The target is a PRC-barrel domain-containing protein from Nitrososphaerota; the chain shown may be a single domain of it. The binder is an antibody Fv. Residues are numbered sequentially along each chain shown, not by an antibody scheme. H: and L: mark the binder's heavy and light chains; target residues carry no prefix.

Target: MDPEQLLFERDRLMNRRVISSDLHEIGNIIAVDEDSLIILRDAENQYRIPKSRARAFIDNDLLVDFRLNDLLLIELASLSYVL

Starting design: VH: QVQLVQSGAEVKKPGSSVKVSCKASGGSLRSLILSWVRQAPGQGLEWMGWILPALGTTNYAQKFQGRVIITADESSNTAYMELNSLKSEDTAVYYCAKNRLFRDSGSKRLYIVVLDIWGQGTMVTVSS VL: DIVLTQTPLSLPVSLGDQASISCRSSQSLLHSNGNSYLHWYLQKPGQSPKLLIYKASNRYSGVPDRFSGSGSGTDFTLKISRVEAEDLGVYFCSQQVQDTPATFGAGTKLELK

In silico complex, binder last:
């Protein structure tokens, strides 16, 4: 990825509200990595989402191509081995 | 500012289908959420469904599920609503309208879905 | 489905009058965040509807301050402090609770007596 494009993309995406394909608010972008977006939901939970899942801007919101329940299923699947 | 221009009035026989177009200008269809709403003569408004053109996904009101098909064509910047198996009760003005999302203060789980930009309407008359 | 009942169905006025239109919901529209998700539209003769008020009391952009909305839960009111000719038409209340079908009231026709 072009380093200049990555920096511009980060500035454009930071703090933007994310909406699901079924029009639910997911959270806000708090970090942009090379291939991922980090979304903060409810001021507590963070989710790593591939940039490829972002499809358009609707008004000032970023549309992703999955439903809220798909995100919640990812959260449950991340329950892992407790040490 | 986005503008929505709809196709002209249609007269249809019962049992046939109608396809109404809604062309966007001043903005890309891919950046919109579009609803279809109808209004029978002298009556109120009835929501039919929405489309998210960027994904091609739709949500239909249960009343119209199985009879309505909402589509979008990015190359022509035009959305379509097709209503099948027409009955006299389907005589109405059909509107396309842009959804506007508002975020409530202090809540990230709620949004207000309001229709802020409307097409001019398309009269569909179903008679034998 | 949530049923919205508007009264009156017809409201004859003279220009300069105050007008008041009621909308009652079959279920509470009050969310735990304190907001009520009731909206108002005006449809002028021969035109498509236009948004006036969202979330019970918030005026949409470009709407004159003679329009005010009030109410919470199940009972809502739209007031026009001084009716002008451009205010004539049919007023609809509408509700949208997240993940439910939008519904509309039957309308109130504001007309010259």
């Amino acid at each position: 990825m072009d380093p200049e494009q990555l920096l511009f993309e980060r500035d454009r995406l930071m703090n933007r509200r994310v909406i699901s394909s079924d029009l639910h608010e997911i959270g806000n972008i708090i970090a942009v990595d090379e291939d991922s977006l980090i979304i903060l939901r409810d001021a507590e939970n963070q989710y790593r989402i591939p940039k490829s899942r972002a499809r358009a801007f609707i008004d000032n919101d970023l549309l992703v191509d999955f439903r809220l329940n798909d995100l919640l299923l990812i959260e449950l699947a991340s329950l892992s081995y407790v040490l | 500012q986005v503008q929505l221009v709809q196709s002209g009035a249609e007269v249809k026989k019962p049992g046939s289908s109608v396809k109404v177009s809604c062309k966007a200008s001043g903005g890309s269809l891919r950046s919109l959420i579009l609803s279809w709403v109808r209004q029978a003569p002298g009556q109120g408004l009835e929501w039919m469904g929405w489309i998210l053109p960027a994904l091609g996904t739709t949500n239909y009101a249960q009343k119209f599920q199985g009879r309505v098909i909402i589509t979008a064509d990015e190359s022509s910047n035009t959305a379509y609503m097709e209503l099948n198996s027409l009955k006299s009760e389907d005589t109405a003005v059909y509107y396309c309208a842009k959804n506007r999302l508002f975020r409530d203060s202090g809540s990230k789980r709620l949004y207000i879905v309001v229709l802020d930009i409307w097409g001019q309407g398309t009269m569909v008359t179903v008679s034998s | 489905d949530i049923v919205l009942t508007q009264t009156p169905l017809s409201l004859p006025v003279s220009l300069g009058d105050q007008a008041s239109i009621s909308c009652r919901s079959s279920q509470s529209l009050l969310h735990s965040n304190g907001n009520s998700y009731l909206h108002w539209y005006l449809q002028k003769p021969g035109q498509s509807p236009k948004l006036l008020i969202y979330k019970a009391s918030n005026r949409y952009s470009g709407v004159p301050d003679r329009f005010s909305g009030s109410g919470s839960g199940t009972d809502f009111t739209l007031k026009i402090s001084r009716v002008e000719a451009e205010d004539l038409g049919v007023y609809f209340c509408s509700q949208q609770v997240q993940d439910t079908p939008a519904t509309f009231g039957a309308g109130t026709k504001l007309e010259l007596k």

The structures and outcomes below are all computed: nothing here has been tested at the bench, and every effect is a model's prediction.

The site combines strand residues, including Arg17, Ile19, Arg55, Phe57, Ile58 and Leu63, with loop residues such as Ser21, Leu23, His24, Glu25, Asp42 and Asp59. It therefore offers greasy patches beside both acidic and basic side chains. In the starting model, H:Leu52 and H:Leu55 (CDR-H2) covered Leu63, H:Lys98 (CDR-H3) paired with Asp59, H:Arg103 with Glu25 and H:Arg109 with Asp42. From the light chain, L:Asp99 hydrogen-bonded to His24.

## Trial 1: H:S31N + H:K108R

H:S31N + H:K108R was predicted to make binding stronger, and became the new baseline. H:Ser31 (CDR-H1) had only grazed Phe57, Ile58 and Asp59; H:Asn31 packed against Phe57 and hydrogen-bonded to its backbone through the side chain. H:Arg108 (CDR-H3) stayed at the fringe, near Arg17 and Glu25. Asparagine's larger polar side chain probably helped, though the two replacements were not separated.

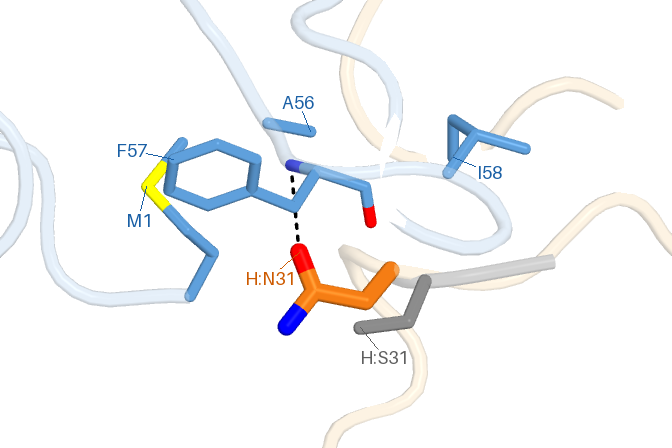
H:S31N beside target residues Met1, Ala56, Phe57 and Ile58, with the old side chain in gray, the new one in orange and the target in blue. These views use one predicted model apiece and draw its polar contacts as dashes; only those that persist from model to model count as bonds in the text.

## Trial 2: H:R100I + H:L101D + H:R109P

This trial examined H:R100I + H:L101D + H:R109P, all in CDR-H3. Predicted binding was greatly diminished, so the baseline stayed. H:Arg100 had paired with Asp59 and H:Arg109 with Asp42; their replacements touched nothing steadily. H:Asp101 lost the backbone hydrogen bond that H:Leu101 had made to Asp59, and the whole pose shifted. A likely reason is charge: two positive side chains facing acids were removed, and a negative one was added near Asp59.

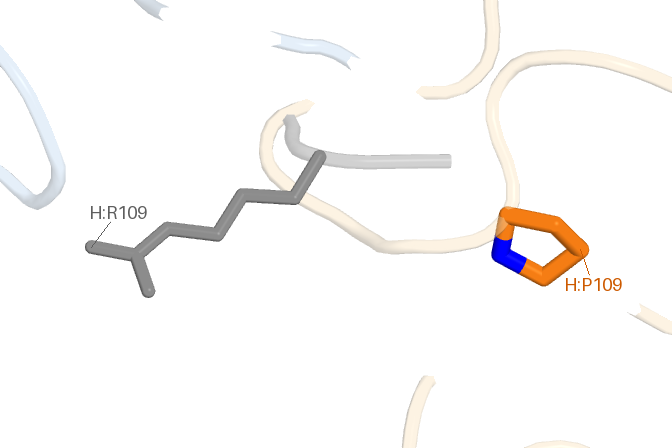
H:R109P, with the old binder laid onto the new pose; no target residue lies close enough to be drawn.

## Trial 3: H:L55F + H:K98Y + H:R108K

H:L55F + H:K98Y + H:R108K appeared strongly detrimental to predicted binding, and the baseline was kept. H:Leu55 (CDR-H2) had packed on Ser21, Arg55, Leu63 and Asp65, while H:Lys98 had held a salt bridge with Asp59. The variant gave no trustworthy arrangement from which to read new contacts. Tyrosine cannot replace lysine's charge opposite Asp59, which may have contributed, but the three effects cannot be divided.

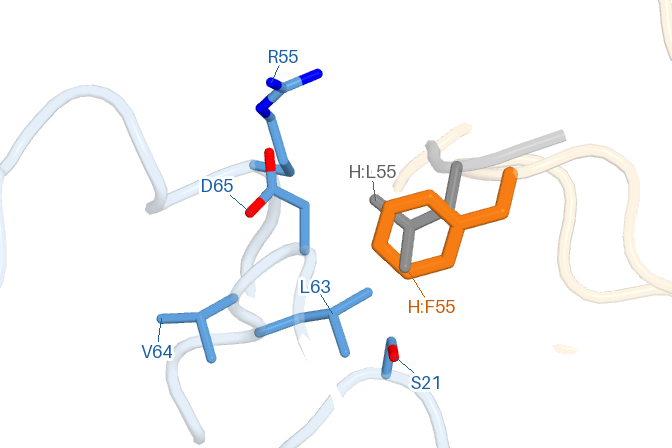
H:L55F near target residues Ser21, Arg55, Leu63, Val64 and Asp65.

## Trial 4: H:K98R + H:Y111R

The variant carrying H:K98R + H:Y111R was predicted to associate with the target far less readily than the baseline, which stayed in place. Both positions are in CDR-H3. H:Tyr111 had packed on Ile19, Glu25 and Asp61 and hydrogen-bonded to Asp61; neither new arginine found a steady partner, and H:Asn31 lost its hold on Phe57. Arginine's extra bulk may have fitted poorly at one or both positions, but the contacts do not show which mattered.

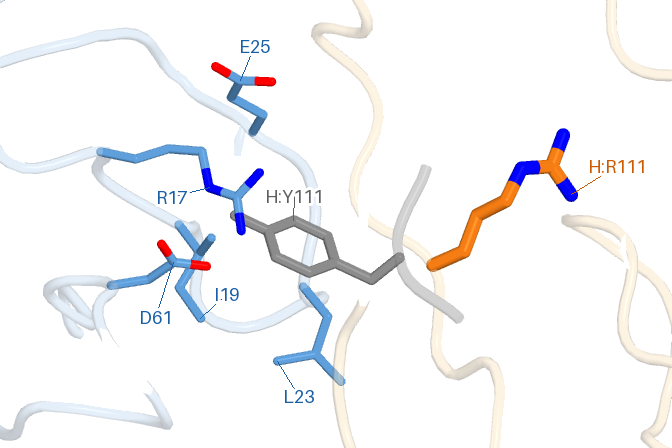
H:Y111R near target residues Arg17, Ile19, Leu23, Glu25 and Asp61.

## Trial 5: H:A54K

On its own, H:A54K was predicted to bind the target much less tightly than the baseline, which was retained. H:Ala54 (CDR-H2) had sat lightly against Ala56 and Leu63. With lysine there, the model offered no dependable pose. A long, positively charged side chain probably suits this spot badly, with little room and Arg55 close by.

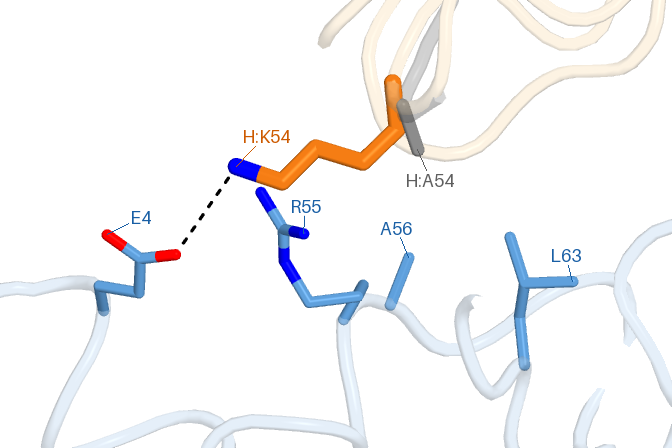
H:A54K near target residues Glu4, Arg55, Ala56 and Leu63.

## Trial 6: H:S28T + H:L55I

H:S28T + H:L55I was predicted to make binding about as strong as before, so the baseline was unchanged. Position 28 (CDR-H1) made no steady contact with either residue. H:Ile55 kept the packing on Ser21, Leu63 and Asp65 but gave up Arg55, and H:Arg100 lost its contacts with Asp59. Isoleucine is as greasy as leucine and similar in size, which probably explains the tolerance.

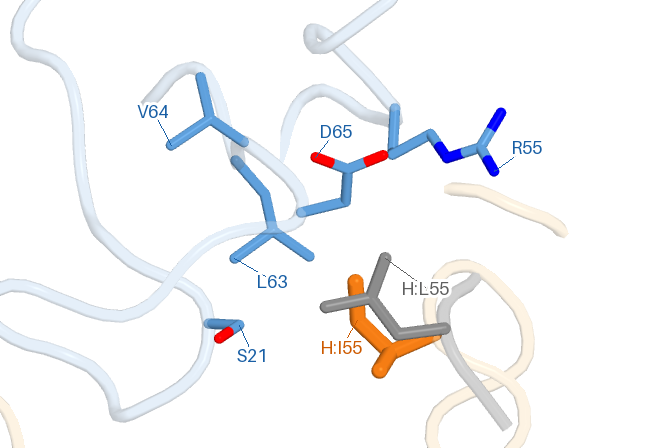
H:L55I near target residues Ser21, Arg55, Leu63, Val64 and Asp65.

## Trial 7: H:L55W + H:L101Y + H:R109H

Here H:L55W + H:L101Y + H:R109H was examined, and predicted binding was severely diminished. The baseline stood. The replaced residues had supplied packing around Leu63, a backbone hydrogen bond to Asp59 and a salt bridge with Asp42, respectively. No reliable new pose emerged. Tryptophan may simply be too large for the place leucine filled at 55, but the other two replacements could share the blame.

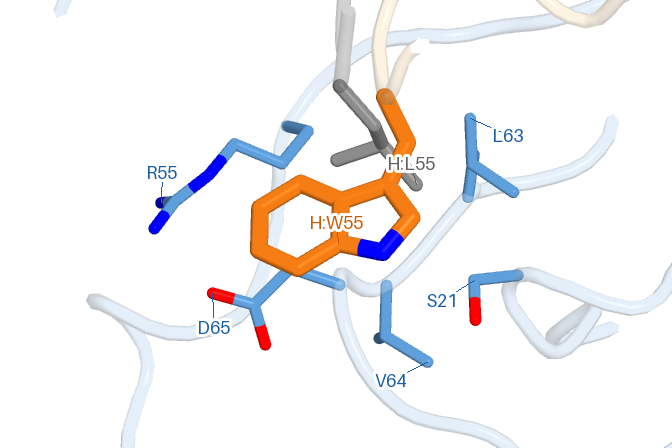
H:L55W near target residues Ser21, Arg55, Leu63, Val64 and Asp65.

## Trial 8: H:R30E + H:L101I

H:R30E + H:L101I appeared detrimental to predicted binding, and the baseline remained. H:Arg30 (CDR-H1) had hydrogen-bonded to the backbone of Arg55; H:Glu30 only brushed Ala56 and Ile58. H:Ile101 kept its backbone hydrogen bond to Asp59 and gained packing on Ile58. Elsewhere, H:Asn31 lost Phe57 and H:Arg100 lost Asp59. The better packing at 101 evidently did not make up for the rest, and the pair was not separated.

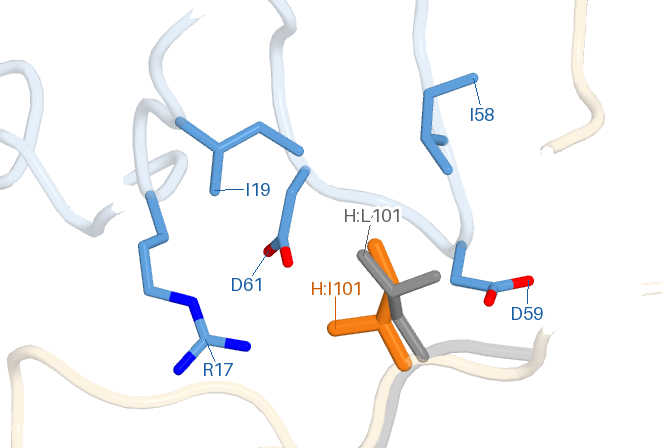
H:L101I near target residues Arg17, Ile19, Ile58, Asp59 and Asp61.

## Trial 9: H:S28T + H:Y111H

The variant with H:S28T + H:Y111H was predicted to associate about as readily as the baseline, which was kept. H:Thr28 again touched nothing steadily. H:His111 lost all of tyrosine's contacts with Ile19, Glu25 and Asp61, and H:Arg109 lost its salt bridge with Asp42. Those contacts therefore seem to have contributed little to the predicted strength.

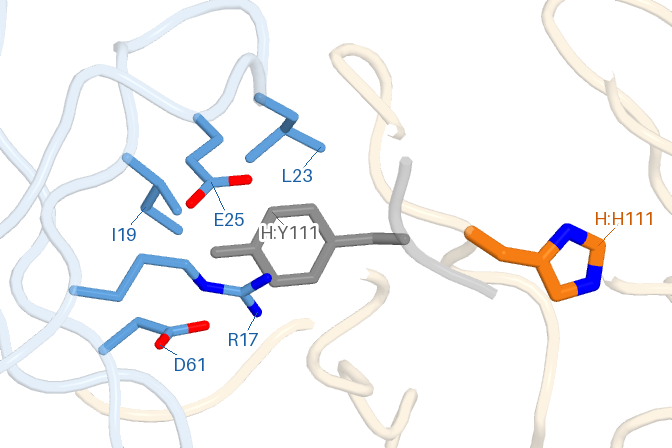
H:Y111H near target residues Arg17, Ile19, Leu23, Glu25 and Asp61.

## Trial 10: H:L52I

Taken alone, H:L52I was predicted to bind the target more tightly than the baseline, and it was carried forward. H:Leu52 (CDR-H2) had packed on Leu63, whereas H:Ile52 only skimmed Ser21 and Leu63. Its neighbors gained: H:Ala54 packed on Arg55 and H:Leu101 on Leu23. Isoleucine's different shape may have let the surrounding residues settle closer.

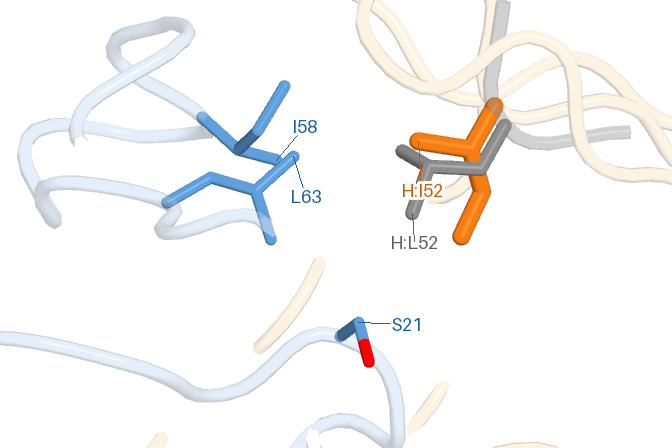
H:L52I near target residues Ser21, Ile58 and Leu63.

## Trial 11: H:R30Y + H:L55W

H:R30Y + H:L55W was predicted to make binding much weaker, leaving the baseline as it was. H:Arg30 had hydrogen-bonded to the backbone of Arg55 despite the like charges, and H:Leu55 had packed around Leu63. Neither new aromatic side chain was placed with any confidence. Crowding by two large rings is a plausible cause, though it is unclear which weighed more.

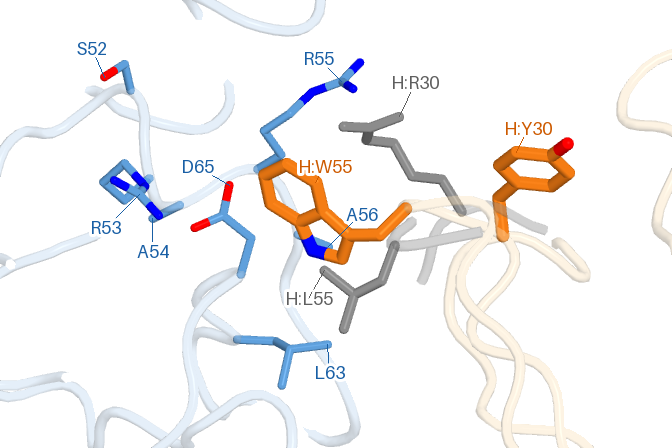
H:R30Y and H:L55W near target residues Ser52, Arg53, Ala54, Arg55, Ala56, Leu63 and Asp65.

## Trial 12: H:R30K

This trial examined H:R30K alone. Predicted binding was essentially unaffected, and the baseline stayed. H:Lys30 lost arginine's hydrogen bond to the backbone of Arg55 and lightly touched Ala56 and Ile58. The positive charge was retained, but that hydrogen bond appears dispensable.

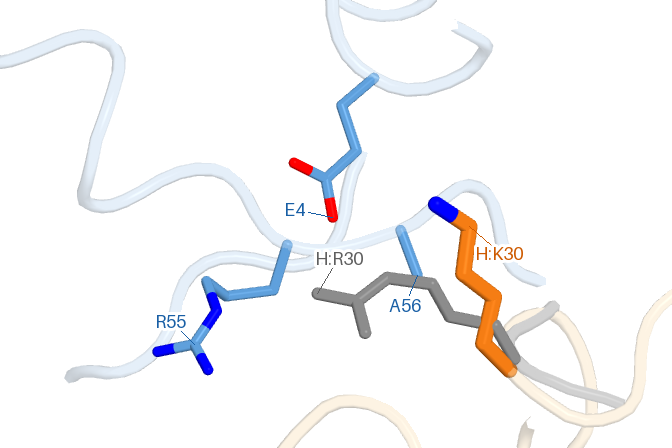
H:R30K near target residues Glu4, Arg55 and Ala56.

## Trial 13: H:R100D

H:R100D appeared detrimental to predicted binding, so the baseline was kept. H:Arg100 had packed on Asp59; H:Asp100 put a second negative charge next to it. H:Leu101 also lost Leu23, H:Arg109 lost Asp42 and L:Gln98 lost a hydrogen bond to His24. Repulsion between the two acids is the likeliest reason.

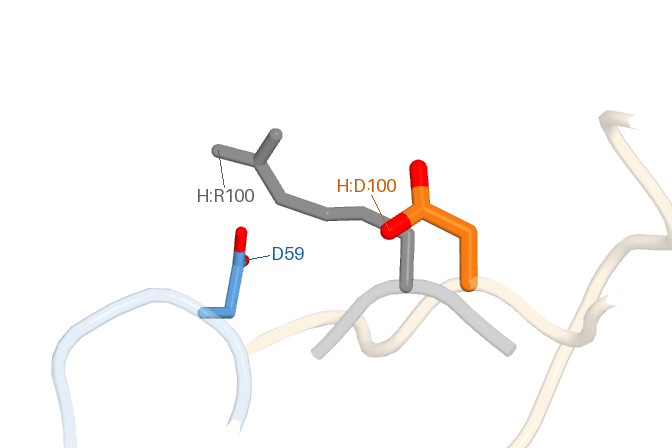
H:R100D near target residue Asp59.

## Trial 14: H:R30D

The H:R30D variant was predicted to associate less readily than the baseline, which remained. H:Asp30 merely grazed Ala56 and Ile58. Nearby contacts were reshuffled: H:Ile52 gained Leu23 and H:Leu110 gained Ile19, while H:Leu101 lost Leu23 and H:Arg109 lost Asp42. An acid near Arg55 might have been expected to help, so the contacts do not clearly explain this result.

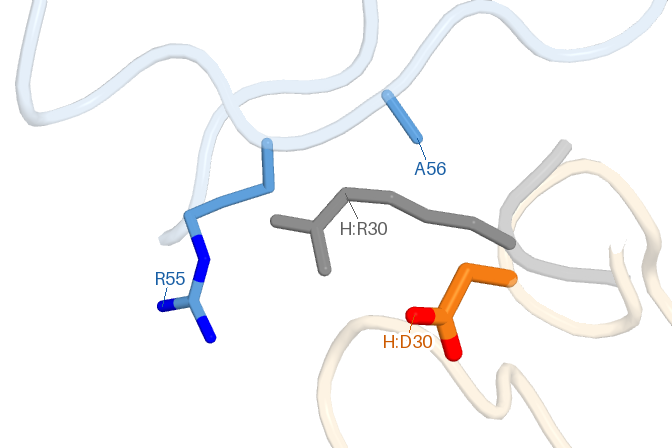
H:R30D near target residues Arg55 and Ala56.

## Trial 15: H:R30L + H:N31L

Together, H:R30L + H:N31L were predicted to bind the target far less tightly than the baseline, which was retained. H:Asn31 had packed on Phe57 and hydrogen-bonded to its backbone. The model found no convincing pose for the double variant. Leucine cannot make asparagine's side-chain hydrogen bond, a possible cause, but the share due to position 30 is unknown.

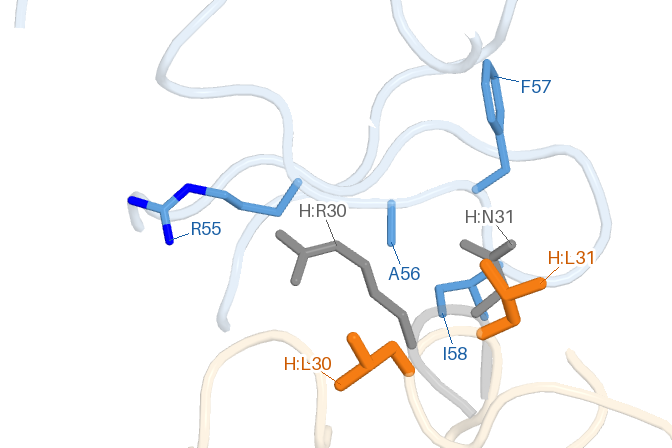
H:R30L and H:N31L near target residues Arg55, Ala56, Phe57 and Ile58.

## Trial 16: H:R30I + H:L110F + H:I112P

H:R30I + H:L110F + H:I112P was predicted to make binding stronger, and became the baseline. H:Ile30 only brushed Arg55, Ala56 and Ile58, and H:Pro112 (CDR-H3) skimmed Leu23. H:Leu110 had made no steady contact, but H:Phe110 packed on Arg17, Ile19, Leu23, His24 and Glu25. H:Arg108 gained a salt bridge with Glu25, while H:Ile33 and H:Trp50 lost Leu23. The broad aromatic surface at 110 probably helped, though it was not tested alone.

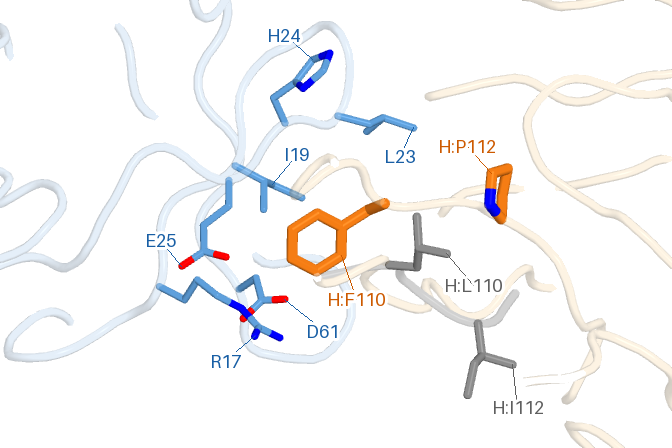
H:L110F and H:I112P, with the old binder laid onto the new pose, near target residues Arg17, Ile19, Leu23, His24, Glu25 and Asp61.

## Final design

The last baseline was the best design overall, and was predicted to bind far better than the start. It carried H:R30I, H:S31N, H:L52I, H:K108R, H:L110F and H:I112P.

Final design: VH: QVQLVQSGAEVKKPGSSVKVSCKASGGSLINLILSWVRQAPGQGLEWMGWIIPALGTTNYAQKFQGRVIITADESSNTAYMELNSLKSEDTAVYYCAKNRLFRDSGSRRFYPVVLDIWGQGTMVTVSS VL: DIVLTQTPLSLPVSLGDQASISCRSSQSLLHSNGNSYLHWYLQKPGQSPKLLIYKASNRYSGVPDRFSGSGSGTDFTLKISRVEAEDLGVYFCSQQVQDTPATFGAGTKLELK

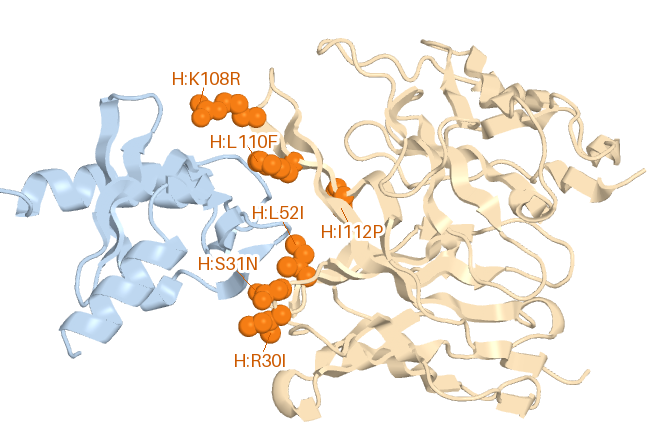
The whole final complex, with the target in pale blue, the binder in pale orange and the side chains that differ from the start as orange spheres.

## What this target wants from a binder

The predictions favor a heavy chain that pairs greasy contacts with well-placed positive charge. In CDR-H3, H:Lys98 faces Asp59, while H:Arg103 and H:Arg108 engage Glu25, with H:Arg108 also reaching Asp42. An acid at 100, beside Asp59, is best avoided. Phenylalanine at 110 covers the patch from Arg17 to Glu25, although its benefit was seen only alongside two other replacements.

In CDR-H2, position 55 wants a mid-sized aliphatic side chain: leucine and isoleucine served about equally, while phenylalanine and tryptophan appeared only in combinations that fared far worse. Position 52 favors isoleucine over leucine, and position 54 should stay small, not become lysine.

In CDR-H1, asparagine at 31 suits Phe57, with the caveat that it arrived with another replacement. Position 30 accepts arginine or lysine, and isoleucine in the final combination; aspartate there was predicted to weaken binding. Tyrosine's contacts at 111 look expendable, since histidine did about as well, but arginine there is a risk.